# Editing a minibinder against a Bacteroidota acyltransferase

A loop tyrosine, able both to pack with its ring and to hydrogen-bond through its hydroxyl, marks this site on a Bacteroidota UDP-3-O-[3-hydroxymyristoyl] glucosamine N-acyltransferase. The target chain, possibly a single domain of the enzyme, faces a 65-residue minibinder. All structures and changes in binding described here are computed, and none has been checked by experiment.

Target sequence: MFHQSAYISKSARIGTGTILGPNVNIGPNVHVGCYNLINSRASLGHDTKMGSFNFISPNVSFSGNTCIGDENLFGINSATLPGVSLGHRNKISAGMIVDQNVNDDSVVFYRFKEKIIAVPKK

Starting binder: MHKIKKKDIKDYKRFVKLLEKYLKDRPPFSEEGDEEADEEFKKMMKSSIKYVKNILKEIKKRFNQ

This is the structural model for those sequences.
């Protein structure tokens, strides 16, 4: 079931049962397997390969040539750098930029997430 | 042409179970956590699970007709 606002490149391939939310962008030569939930405004960069049973939160960005296995969870506003590979059953925390390969059964999150609110000098 | 098979029902059931596991066992925002971010993620997960459950219910209904 693809939302009518989703953009799917002609060269992309998407398996049965995969769900595309509003304003999802599927780039050229992207291959997506079966039974994925790809939420609103997620973007799959060119040549990305995604397996099956993945949950992609809103606003997730996969850079070009990303490889993702099966049963992964991506938190809201997370992203990958180009050419990153993730295996299976990984959980990526919200806002996480994945800048290195991740094998299987891993949880990726920031050790410390500092919140700084600064008032500019007038 | 028939689109709905027993396998489709089985696969959607598996998908629902996996999403429910994610709801129970979701990743922290950081090592210290963030209660507000966790609650927002929980709400989004529950909405997504409800959506997939509705698809499963509709598929079961059509398969049994």
């Amino acid at each position: 079931m693809f939302h009518q606002s989703a953009y799917i490149s002609k060269s992309a391939r998407i398996g049965t049962g995969t769900i595309l939310g509003p304003n999802v962008n599927i780039g050229p030569n992207v291959h997506v397997g079966c039974y994925n939930l790809i939420n609103s405004r997620a973007s799959l960069g060119h040549d990305t390969k995604m397996g099956s049973f993945n949950f992609i939160s809103p606003n997730v960005s996969f850079s070009g040539n990303t490889c993702i296995g099966d049963e992964n969870l991506f938190g809201i506003n997370s992203a990958t750098l180009p050419g990153v590979s993730l295996g299976h059953r990984n959980k990526i925390s919200a806002g996480m930029i994945v800048d290195q390969n991740v094998n299987d059964d891993s949880v990726v999150f920031y050790r410390f997430k500092e919140k700084i609110i600064a008032v500019p000098k007038k | 042409m028939h689109k709905i098979k027993k396998k489709d029902i089985k696969d959607y059931k598996r998908f629902v179970k996996l999403l429910e596991k994610y709801l129970k066992d979701r990743p922290p925002f950081s090592e210290e956590g963030d209660e507000e971010a966790d609650e927002e993620f929980k709400k989004m997960m529950k909405s997504s699970i409800k959506y997939v459950k509705n698809i499963l219910k509709e598929i079961k209904k059509r398969f049994n007709q």

The tyrosine is target Y35, which meets binder D8, D11, Y12 and F15 on the first helix. That helix continues across target F53, F55, E71 and L73. The binder's loop then runs past target K91, S93 and F109 to K113, and its second helix returns over target F55 and I19. Each variant is built on, and compared with, the best design so far, called the incumbent.

## P27D and E31G

With P27D and E31G in the binder's loop, the modelled interface deteriorates. P27 packs against target L73, K91 and S93, whereas aspartate only grazes K91 and V107. Glycine loses everything E31 provides: packing on target F109 and R111, a salt bridge to R111 and a backbone hydrogen bond with Y110. Both edits probably loosen the loop's hold.

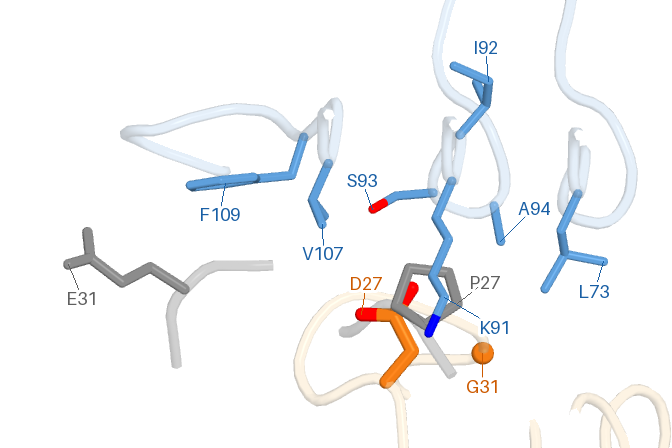
P27D and E31G near target L73, K91, S93 and F109, with old side chains gray, new ones orange and target residues blue. The close-ups each come from a single predicted structure, whose polar contacts are dashed; some don't hold up in repeat predictions, and the text doesn't count them.

## Y22L and M45L

Y22L with M45L also makes the modelled interface deteriorate. Leucine at 22 still reaches target L73, but loses F55 and cannot replace the tyrosine's hydrogen bond to the backbone of target E71. Leucine at 45 packs on target F55 as methionine does, making position 22 the likelier cause, although binder E31 also loses its salt bridge.

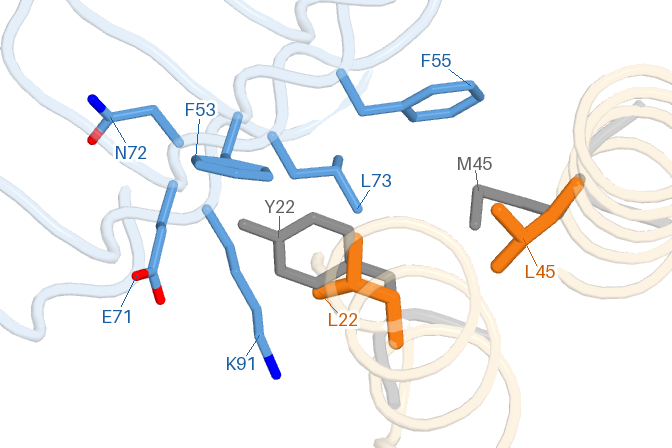
Y22L and M45L beside target F55, E71 and L73.

## R14I and F15Y

The modelled interface deteriorates under R14I and F15Y, and the variant has no reliable placement on the target. In the incumbent, R14 lies against target F53 and pairs with E71, while F15 nestles among target Y35, N36, L37 and F53. Isoleucine cannot form the salt bridge, and tyrosine's added hydroxyl may be hard to accommodate.

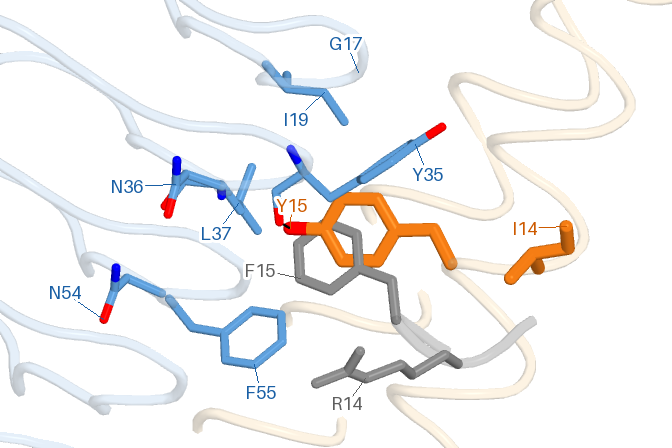
R14I and F15Y with target Y35, N36, L37 and F55.

## D11W and E31K

Combining D11W with E31K causes a sharp deterioration of the modelled interface, leaving the binding position uncertain. Tryptophan is far bulkier than the aspartate resting on target Y35, and lysine puts a positive charge where E31 pairs with target R111. Crowding, repulsion or both could be responsible.

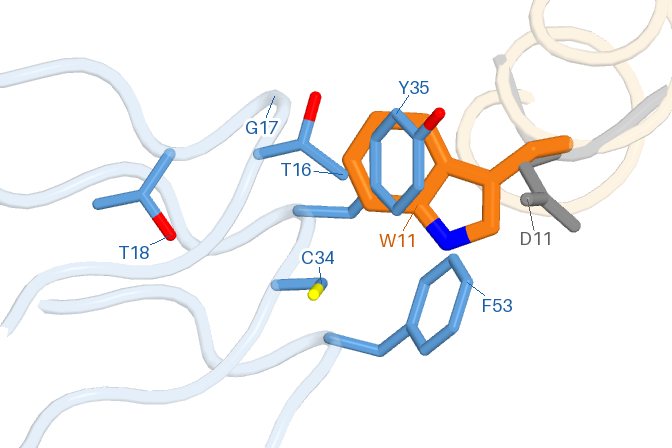
D11W near target Y35 and F53, with the variant overlaid on the earlier design's pose.

## F15Y and F41K

When F15Y is paired with F41K, the modelled interface deteriorates severely, and no dependable pose emerges. Besides adding the hydroxyl at 15, this variant replaces a ring packed on target L73 with a charged side chain. The lysine plausibly suits that nonpolar contact poorly, though its separate cost is unknown.

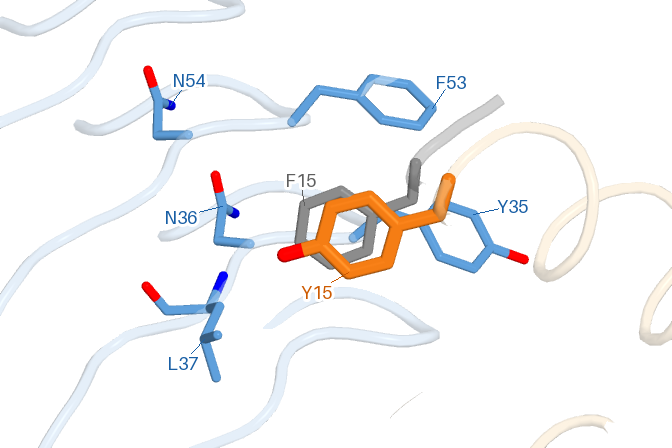
F15Y among target Y35, N36, L37, F53 and N54.

## R14Q and F15L

R14Q and F15L yield a poorer modelled interface, with no trustworthy pose. Glutamine lacks the charge that complements target E71, and leucine offers less surface than phenylalanine to target Y35, L37 and F53. Simply keeping position 15 hydrophobic does not rescue this pair.

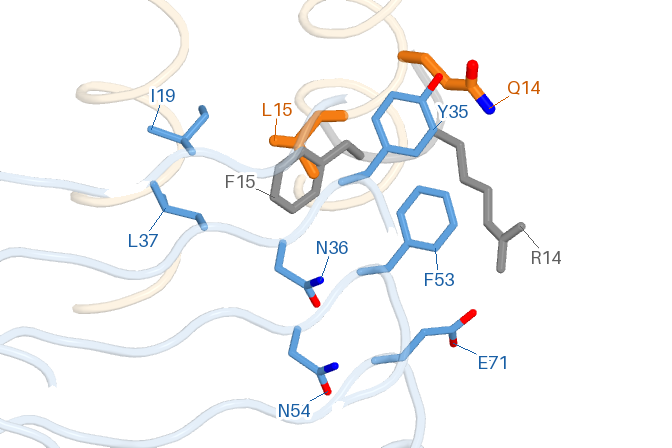
R14Q and F15L near target Y35, L37, F53 and E71.

## Y22E and P27Y

A large deterioration of the modelled interface follows Y22E and P27Y, and the binder's placement is unresolved. Both original residues pack on target L73. Glutamate brings charge to that leucine, close to the acidic target E71, while tyrosine replaces a compact proline that probably helps shape the loop.

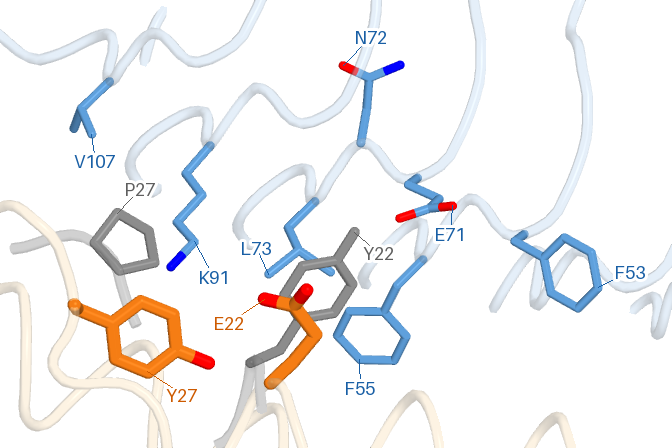
Y22E and P27Y around target E71, L73 and K91.

## D11N and E32G

With D11N and E32G, the modelled interface improves, and this variant becomes the incumbent. D11 only packs on target Y35, whereas asparagine also hydrogen-bonds to it and reaches target F53. A neutral amide may sit more comfortably than a carboxylate beside these rings. Glycine removes a glutamate that merely brushes target R111 and F112.

Elsewhere, binder H2 gains packing on target T16 and binder D8 on Y35, while binder P28 loses its backbone hydrogen bond to target S93 and E31 its salt bridge. The new contacts point toward N11, but both edits are carried forward and neither is tested alone.

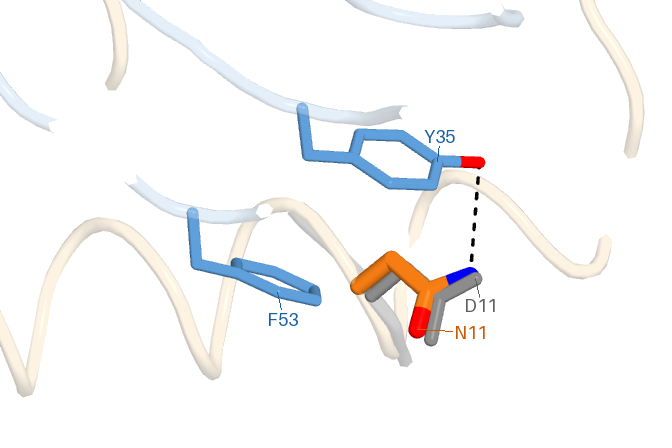
D11N beside target Y35 and F53.

## D8E and M45Y

The modelled interface deteriorates greatly with D8E and M45Y, and no convincing pose remains. D8 both packs on and hydrogen-bonds to target Y35, a geometry that a longer side chain could upset. Tyrosine at 45 may be too bulky or rigid where methionine fits against target F55.

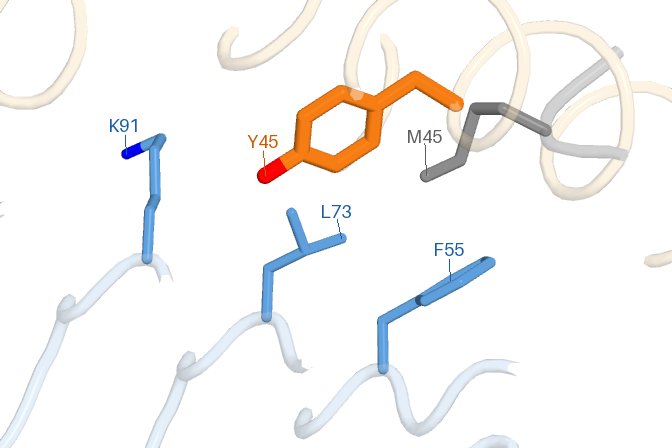
M45Y near target F55, L73 and K91.

## F29V and M44L

F29V and M44L leave the modelled interface essentially unchanged, and the incumbent stays. Leucine preserves methionine's packing on target F55, S57 and P58. Valine gives up the phenylalanine's contact with target F109 and only skims A94. Binder P28 regains its hydrogen bond to target S93, perhaps offsetting lost contacts from the binder's first residues to target T16 and Y35.

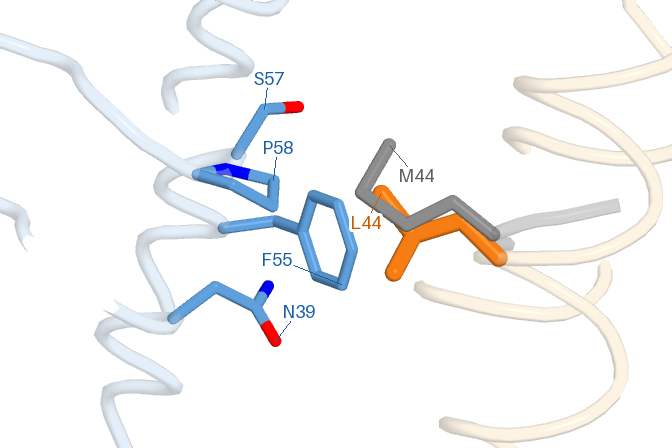
M44L against target F55, S57 and P58.

## D8E and I55V

Together, D8E and I55V make the modelled interface deteriorate markedly. Glutamate hardly reaches target Y35, losing the aspartate's hydrogen bond despite having the same charge. Valine, a carbon smaller than isoleucine, keeps target M1 but loses I19. Binder H2 also leaves target T16. Side-chain length appears to matter at this end of the interface.

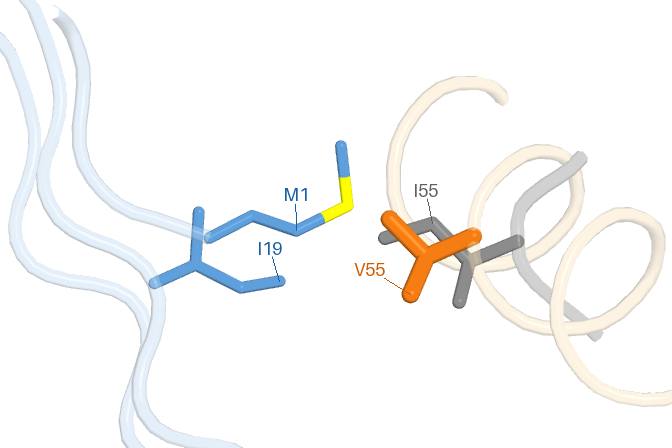
I55V beside target M1 and I19.

## R14Q and F29M

For R14Q with F29M, the deterioration of the modelled interface is large. Glutamine retains packing on target F53 but loses the salt bridge to E71, and binder N11 slips off F53. Methionine makes only glancing contact with target S93, A94 and F109. Since an earlier variant loses the ring at 29 without net cost, the missing salt bridge is the stronger suspect.

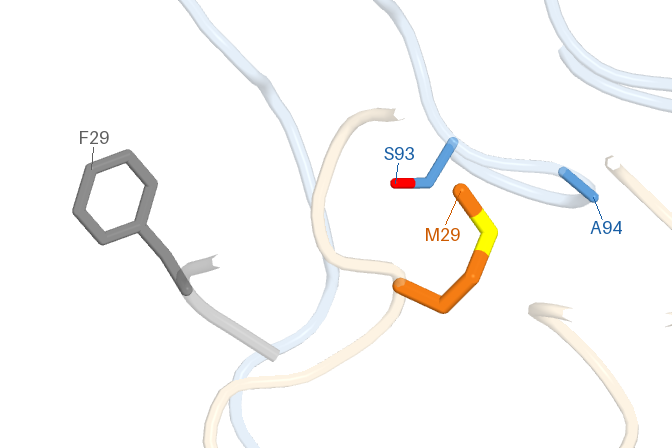
F29M near target S93 and A94, with the old binder overlaid on the new pose.

## Y22E and F29I

Y22E and F29I bring a steep deterioration of the modelled interface. Glutamate keeps contact with target L73 and forms a salt bridge to K91, but sacrifices the hydrogen bond to the E71 backbone. Isoleucine packs on target S93 instead of F109, and binder D8 loses packing on target Y35. The new charge pair seems a poor substitute for tyrosine's ring and hydroxyl.

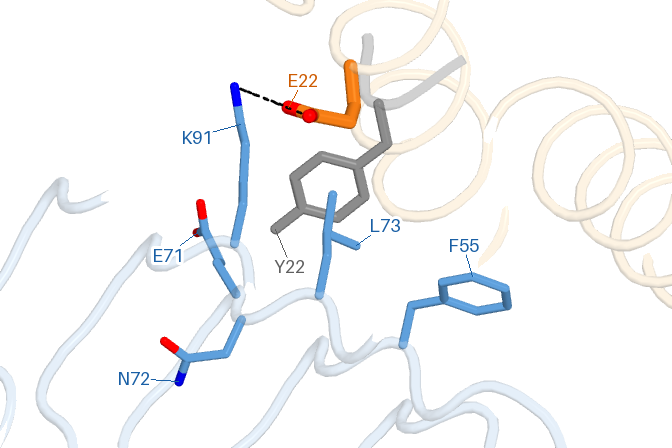
Y22E among target F55, E71, L73 and K91.

## D34H and I55V

The modelled interface deteriorates on introducing D34H and I55V. Histidine loses the aspartate's salt bridge to target K113 and finds no lasting partner. Valine again misses target I19, and now scarcely meets M1. At target Y35, binder D8 loses its packing and N11 its hydrogen bond, so the cost may extend beyond the edited positions.

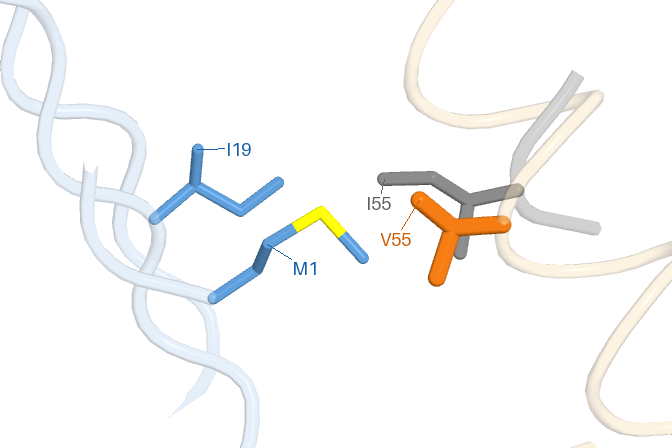
I55V with target M1 and I19.

## H2F and N11D

With H2F and N11D, the modelled interface deteriorates substantially and the binder shifts. Phenylalanine abandons histidine's contact with target T16 for faint contact with target M1 and F2. Aspartate still packs on target Y35, but loses the hydrogen bond and the contact with F53. Binder D8 releases Y35, and binder Y12 loses its hydrogen bond to the backbone of target G17. This fits a preference for asparagine at 11, although H2F could also drive the shift.

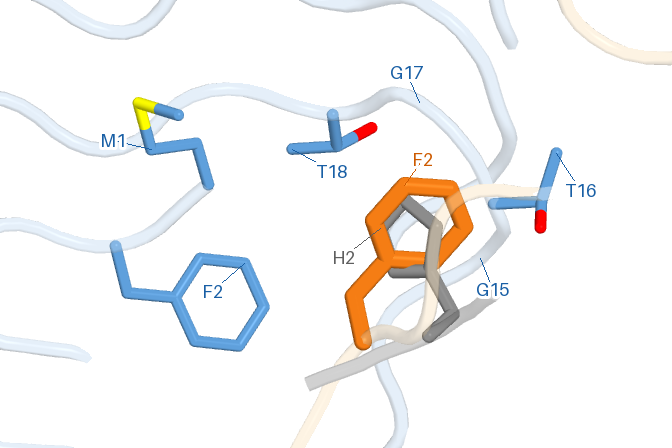
H2F near target M1, F2 and T16.

## R26I and M44N

R26I and M44N improve the modelled interface greatly, and both pass into the new incumbent. Neither arginine nor isoleucine at 26 holds a steady target contact. Asparagine gives up methionine's packing on target F55, S57 and P58 and only brushes I76. Binder F15 loses target Y35, L18 loses target F53, and D34 loses its salt bridge.

The edited residues' own contacts do not explain the gain. Binder P27, however, gains packing on target L73, K91 and I92. A branched neighbour at 26, or less bulk at 44, may let the loop settle more closely.

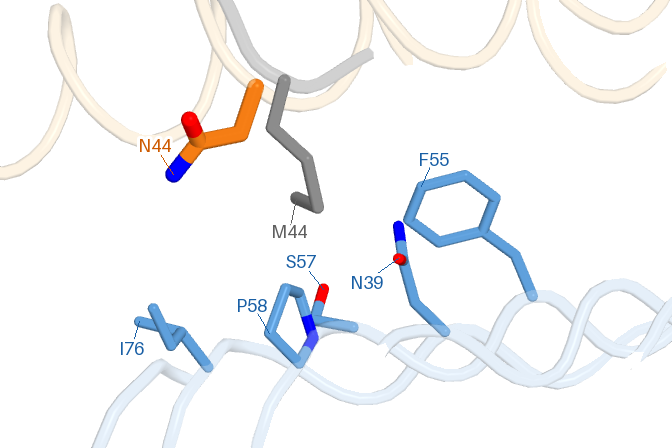
M44N near target F55, S57, P58 and I76.

## The resulting design

The best design carries D11N, E32G, R26I and M44N. Its modelled interface is confidently placed and greatly improved over the start.

Final binder: MHKIKKKDIKNYKRFVKLLEKYLKDIPPFSEGGDEEADEEFKKNMKSSIKYVKNILKEIKKRFNQ

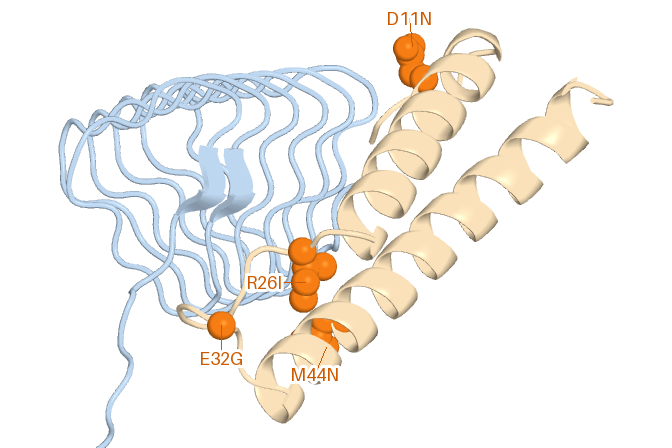
The final complex, with the target pale blue, the binder pale orange and side chains that differ from the start as orange spheres.

## What the predictions favor

Because every variant pairs its edits, preferences at single positions remain inferences. Around target Y35, the predictions favor short hydrogen-bonding side chains, namely binder D8 and N11, with Y12 packed alongside. In the middle of the site, they favor R14 to pair with target E71, F15 against target L37 and F53, and Y22 to cover target L73 while bonding to the E71 backbone. Nonpolar F41 and M45 meet target L73 and F55, and I55 has the reach for target I19.

In the binder's loop, the favored arrangement seats P27 on target L73 and K91 to S93, with acidic D25 and E31 facing target K91 and R111. The best design combines this with isoleucine at 26, glycine at 32 and asparagine at 44, none of which makes substantial target contact.

The predictions argue against lengthening binder D8, placing bulk or charge at 11, neutralizing R14, replacing F15, Y22, P27 or E31, and shortening I55. They also disfavor burying new charges against target L73, even when a salt bridge forms nearby.